# Side-chain variation in a nanobody against a bacterial ACT domain-containing protein

An exposed β-sheet asks a binder to cover hydrophobic side chains while still providing for the charged groups beside them, which are costly to withdraw from water. The site on this target, a bacterial ACT domain-containing protein, posed that problem: its strands and adjoining loops carried aromatic and aliphatic residues among glutamates, lysines and serines.

Target sequence: MIAHHLSIFAENKPGRLDHITEMLSEARINIRAIKISDLGEFGVIKTLVDDPDRAYQTLKEAHVSVSKKAIVAVIVDDTPGGLHTALKILTQQDINVEDSYGFVMNNQGILVIEVENVASVNELLKSSGLRLLSKEEIYAL

Starting nanobody (VHH) sequence: QLQLVESGGGLVQAGGSMRLSCAASRNTGSPAMGWHRQAPGKQRELVAKIFQGKPDYADSVKGRFTISRDNTKNTVYLQMNSLKVEDTAVYYCAAWTLSRIRKYWGQGTQVTVSS

A model of the two together, with the target as the first chain:
């Protein structure tokens, strides 16, 4: 029902991303998107994967600081102004977006947003005419 | 909205000891906390950090300073022993958080080591 991506907290050291992606590769987990936020001595890696529960368990067992975060994925037009249109609706609905990233896949623009209350955000976004991906569609990207 | 408040600073003679405390205004859920310092005319530098119970120290303070954390009180401590004049600085508490993906700073506390 609720879709997730991973939030990984790690020291900023050479090879950290290589190590994390190696663990996911060995677990045969496909990475659809990665976002890295630098906090100086530490960083946060957000990653959209095809199997977040297994990815979470794999990383947790390796003692990686990881959490699952609830997300919504919005289809946006891959044309000039498509992203702005979607963001304007989010602003108009006064939705608190904790984090976001976008990418293009299968000729579609995908905006992933991290939200605190997924159920209410889903209802608001659907009622505003935005097209959302289901949990299954997000993981099958 | 997270606020960090340092305490414990002041004047101390070289060779002495001092303990700094930093209380967070709420449970941060923070994976890591630490201390930086800024000496007059210098850039702010990491002194110590603690992540998953593992401390890490700048070379200049190893063996003299100890960082510890009490999650039940949302507080991080810096025990400073064998203080040197070179340790004179404003000491800043830091917390790295996941909820807003940012690093929070306290207002700083002055530590002055006299010869």

All structures and binding effects described here were predicted by computation, and none was measured. Residues were numbered sequentially along each chain, without an antibody numbering scheme. Each design added one mutation to the best design so far, termed the incumbent, and was compared with it.

## W96I

Predicted affinity was much lower with W96I in CDR3. The tryptophan had rested against target F9, L39, E41 and F42, with hydrogen bonds to E41 and the L39 backbone. The mutant could not be placed reliably on the target, but isoleucine lacks both the broad ring and its hydrogen-bond donor, which probably explained the loss.

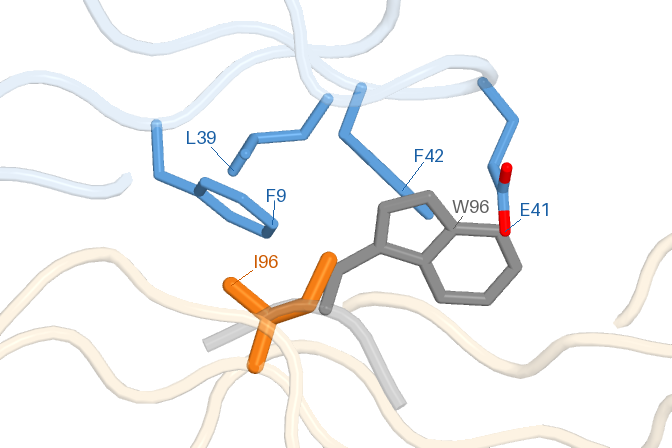
Binder W96I beside target F9, L39, E41 and F42, with the old side chain in gray, the new one in orange and target residues in blue. Only one of the repeated predictions is pictured each time, with dashes for its possible hydrogen bonds; the description keeps to bonds found in a majority of the models.

## F51L

The CDR2 mutation F51L weakened predicted binding. Phenylalanine had contacted target F9, E11, F42 and S65, whereas no dependable arrangement emerged for leucine. Since leucine is also hydrophobic, the result suggested that a flat ring better suited the two target phenylalanines.

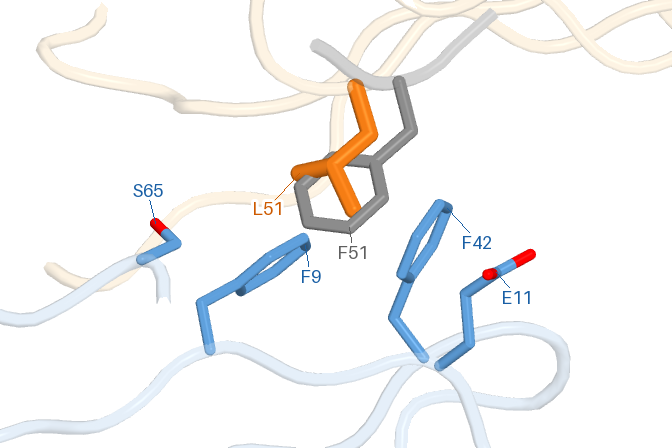
Binder F51L with target F9, E11, F42 and S65.

## R102F

The design carrying R102F in CDR3 was expected to be a much weaker binder. Arginine had only grazed target L39, and the mutant's binding geometry was uncertain, so direct contacts did not explain an effect of this size.

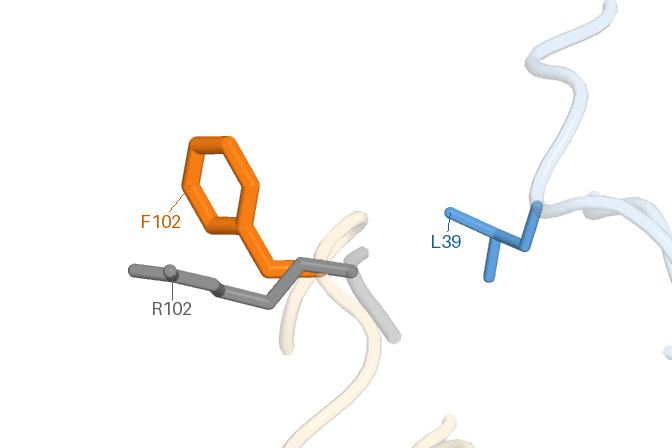
Binder R102F near target L39.

## D56Y

D56Y, in CDR2, lowered predicted affinity. The aspartate had lain close to target E11, a pairing of like charges that a neutral residue might have relieved. The tyrosine design gave no reliable complex, however. The ring may have been too bulky, or aspartate may have served a purpose within the nanobody.

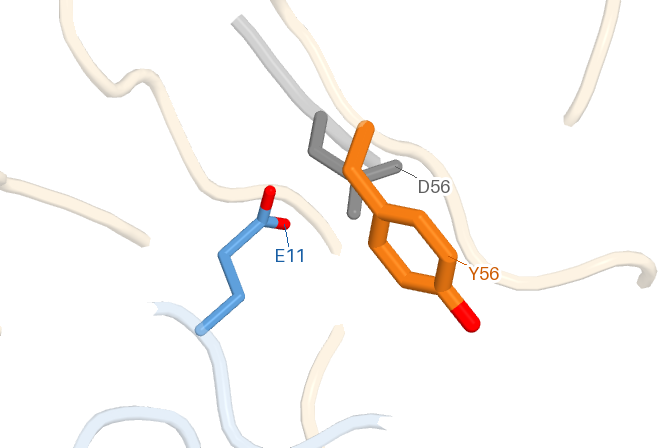
Binder D56Y near target E11.

## L98I

Predicted binding was stronger with L98I in CDR3, and this design became the incumbent. Leucine had packed against target F9 and V44, while isoleucine retained only F9. The contacts therefore did not account for the gain, although branching closer to the backbone may have suited the local loop shape.

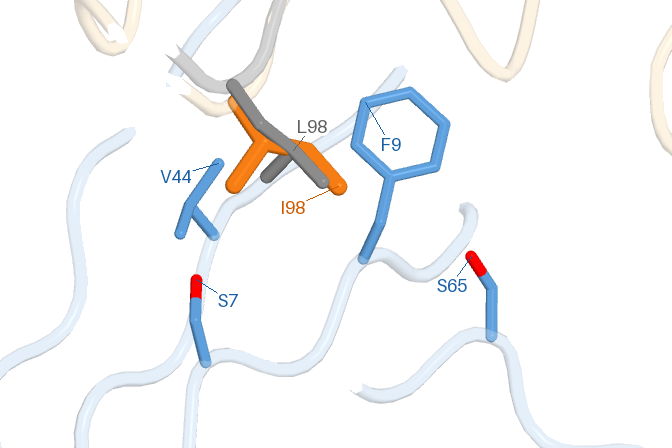
Binder L98I with target S7, F9, V44 and S65.

## K49Q

Added to the L98I incumbent, K49Q in CDR2 gave lower predicted affinity. Lysine had formed a salt bridge with target E11 and lain against E41 and F42; glutamine kept only the F42 contact. Binder H36 and L46 also parted from target E41, and binder F51 from target S65.

Elsewhere, the backbone of binder S99 gained a hydrogen bond to target K69, and binder R100 formed salt bridges with target E98 and E116. These apparently did not compensate for removing a positive charge from an acidic neighborhood.

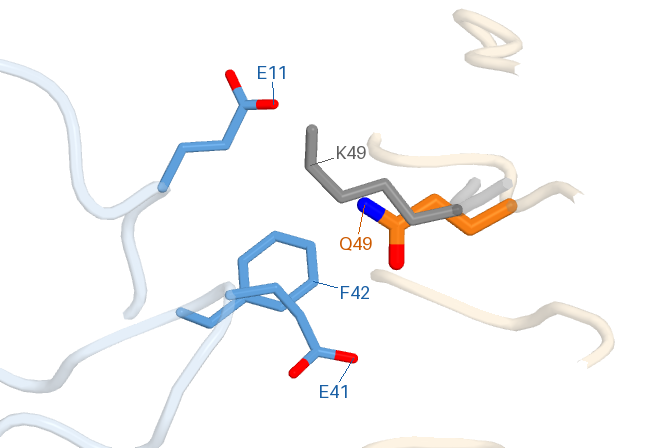
Binder K49Q with target E11, E41 and F42.

## I101A

The CDR3 truncation I101A raised predicted affinity and was carried forward with L98I. Isoleucine had touched target L39, V44, K46 and D99, whereas alanine reached only V44. The backbone of binder I98 now hydrogen-bonded to target K46, and binder R100 hydrogen-bonded to target N96 and lay against E98. Binder L46 lost its contact with target E41, and binder Q52 its bond to the target H63 backbone. The smaller side chain plausibly let the loop settle so that its neighbors could engage polar groups.

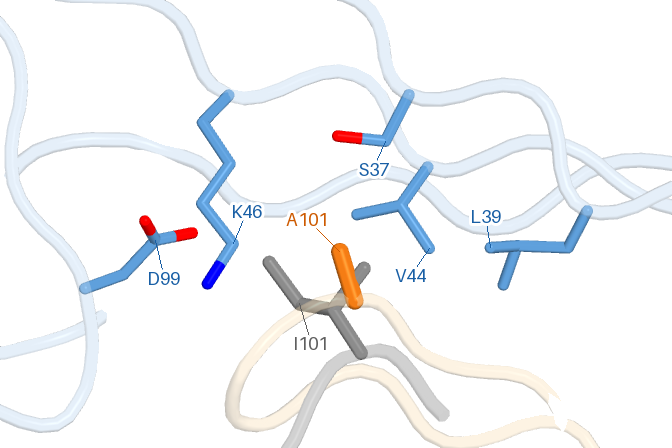
Binder I101A with target S37, L39, V44, K46 and D99.

## W96V

On the L98I/I101A background, W96V made predicted binding much weaker. Valine still touched target F9 and L39, but gave up tryptophan's packing against E41 and F42 and its hydrogen bonds to E41 and the L39 backbone. Binder H36 also lost its bond to target E41, although binder S99 gained one to target E98. Together with W96I, this suggested that a branched aliphatic residue could not replace the reach and polarity of the indole ring.

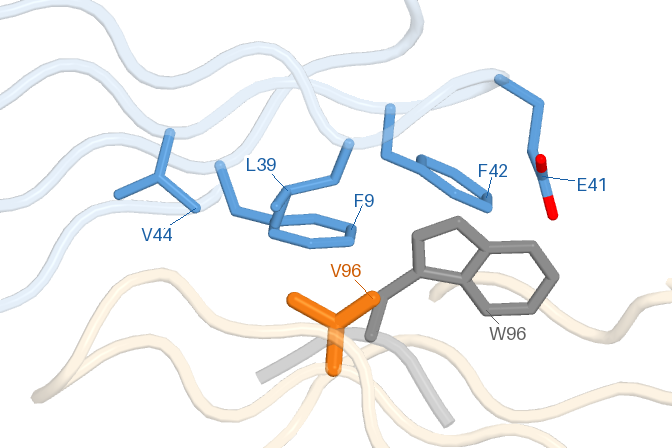
Binder W96V with target F9, L39, E41, F42 and V44.

## I98W

I98W was expected to give a weaker binder. Isoleucine had contacted target F9 and bonded through its backbone to target K46. Tryptophan spread across target S7, F9, S65, V66 and S67, and binder L46 regained target E41, but the backbone bond disappeared. The large ring may have displaced the loop at a cost that wider coverage did not repay.

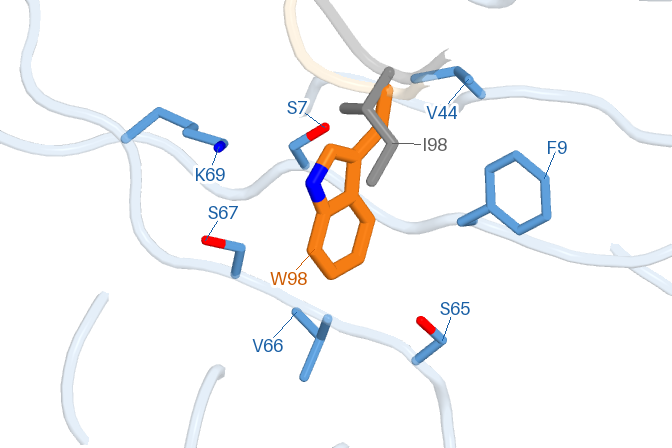
Binder I98W with target S7, F9, V44, S65, V66, S67 and K69.

## R100Y

Predicted affinity was essentially unchanged by R100Y in CDR3, so the incumbent was retained. Like arginine, tyrosine hydrogen-bonded to target N96 and rested on E98, but it lacked the bond to the target V97 backbone. Binder Q52 recovered its bond to the target H63 backbone, while binder I98 lost its bond to target K46. These changes may have roughly cancelled.

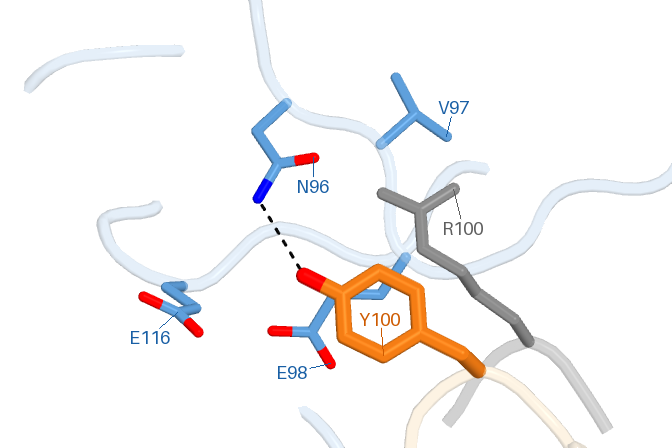
Binder R100Y with target N96, V97, E98 and E116.

## R100K

R100K left predicted binding about the same and was not adopted. Lysine preserved the packing against target E98 without arginine's hydrogen bonds to N96 and the V97 backbone. Target E41 regained contact with binder L46 but lost its hydrogen bond with binder W96. The hydrogen bonds at binder position 100 thus appeared dispensable, while all three side chains shared the contact with target E98.

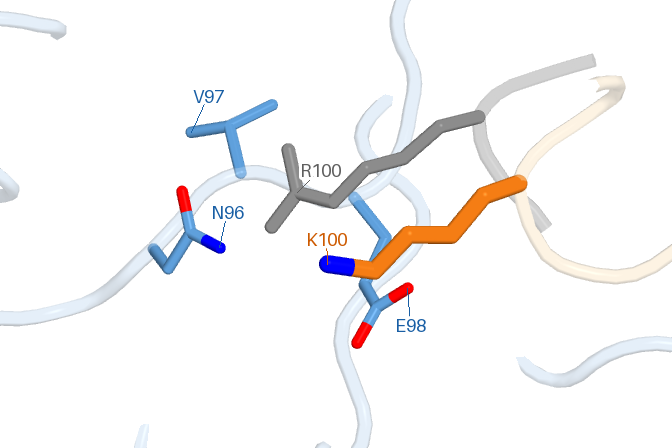
Binder R100K with target N96, V97 and E98.

## R102W

With R102W, predicted affinity was far lower. Arginine again made only marginal contact with target L39, and the mutant could not be positioned with confidence. The resemblance to R102F suggested that aromatic bulk was poorly accommodated here, for reasons the contacts did not reveal.

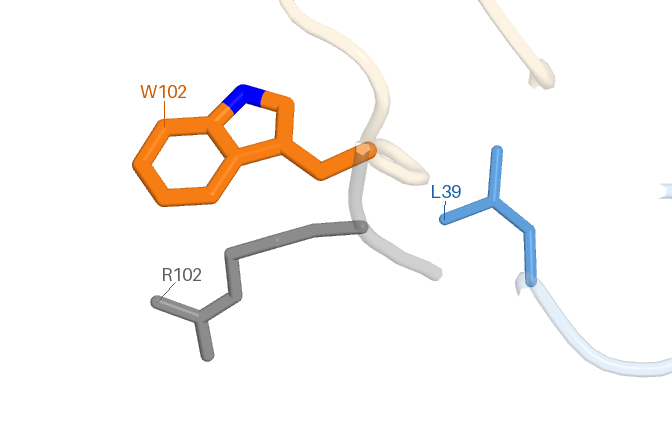
Binder R102W near target L39.

## K103F

K103F in CDR3 greatly weakened predicted binding. Lysine had formed a salt bridge with target E41, which phenylalanine cannot reproduce. No trustworthy complex was obtained for the mutant, but depriving this glutamate of its charged partner was a likely cause.

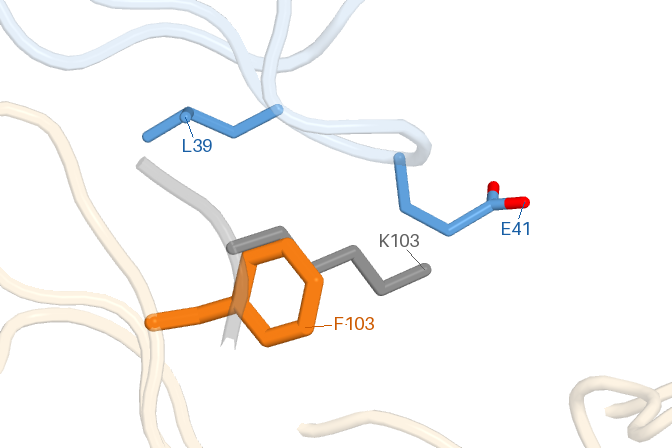
Binder K103F with target L39 and E41.

## S30I

The design with S30I in CDR1 was expected to be a stronger binder and replaced the incumbent. Neither serine nor isoleucine touched the target consistently, and the backbone bond from binder I98 to target K46 was lost. The contacts left the gain unexplained; an indirect effect on CDR1 conformation was one possibility.

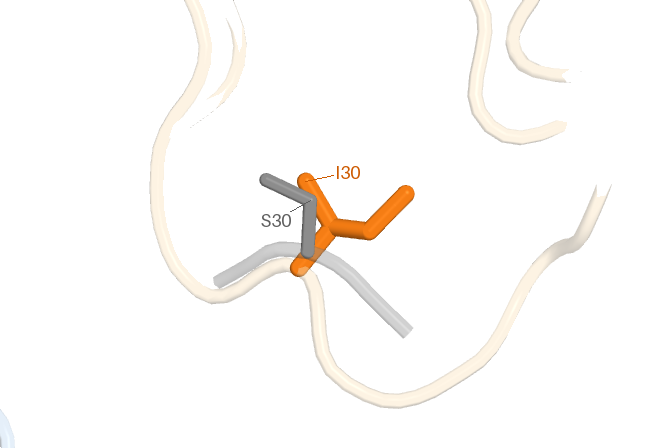
Binder S30I, with no target residue close enough to be drawn.

## P31V

Against the S30I/L98I/I101A incumbent, P31V in CDR1 had lower predicted affinity. Both proline and valine met target F9, and binder I98 gained a contact with target I8. Lost packing was therefore an unlikely cause, and proline's restriction of the backbone may have mattered more.

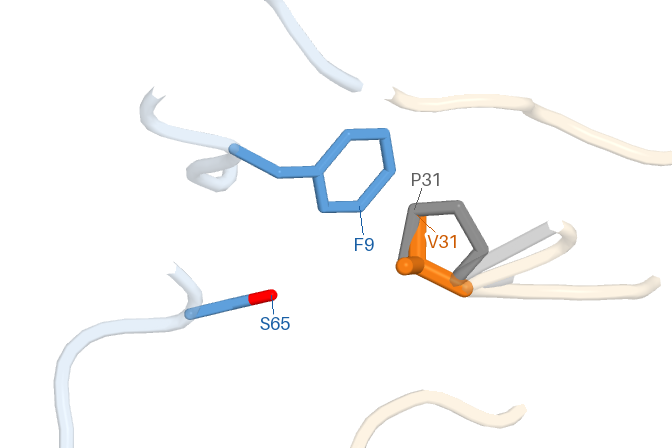
Binder P31V with target F9 and S65.

## R102L

Predicted binding was weaker with R102L. Leucine, like arginine, merely brushed target L39, while binder I98 picked up target I8. The penalty was milder than those of the aromatic replacements on earlier backgrounds. All three exchanged a charge for a hydrophobic group, so arginine may have supported the loop's shape or its general attraction to an acidic surface.

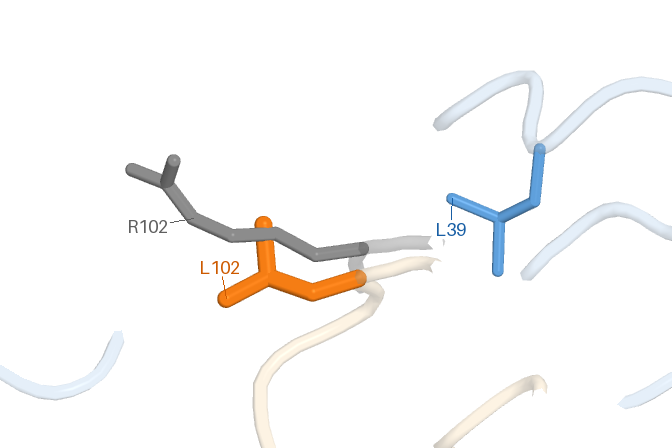
Binder R102L near target L39.

## S30I/L98I/I101A and the preferences of the site

The best design in the series combined S30I/L98I/I101A. Its predicted affinity was much higher than that of the starting nanobody, and its interface was modelled with confidence. In this complex, binder I98 lay against target S7, F9 and V44, while binder S99 hydrogen-bonded to target E98 and, through its backbone, to target K46.

Final nanobody sequence: QLQLVESGGGLVQAGGSMRLSCAASRNTGIPAMGWHRQAPGKQRELVAKIFQGKPDYADSVKGRFTISRDNTKNTVYLQMNSLKVEDTAVYYCAAWTISRARKYWGQGTQVTVSS

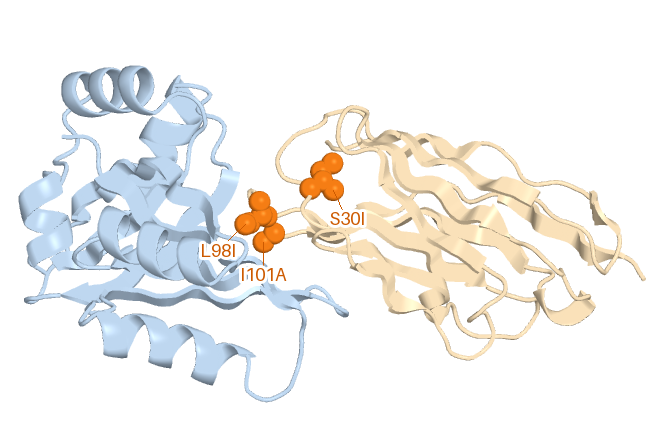
The whole final complex, with the target in pale blue, the binder in pale orange and side chains that differ from the start as orange spheres.

The predictions favored aromatic coverage of target F9 and F42 by binder W96 and F51, together with positive partners for the nearby glutamates: binder K49 for target E11 and binder K103 for target E41. Around this core, the preferred binder residues were isoleucine at 98, a small alanine at 101 and proline at 31. Binder I30, D56 and R102 were also favored, although their contacts did not show why, and position 100 accepted arginine, lysine or tyrosine about equally.

The changes to avoid in the binder, according to the predictions, were aliphatic replacements for W96 or F51, removal of either lysine's charge, large rings at 56 or 98, and hydrophobic residues at 102. Overall, the modelled site preferred aromatic packing and paired charges, with modest side chains at binder positions 98 and 101, even where larger ones touched more of the target.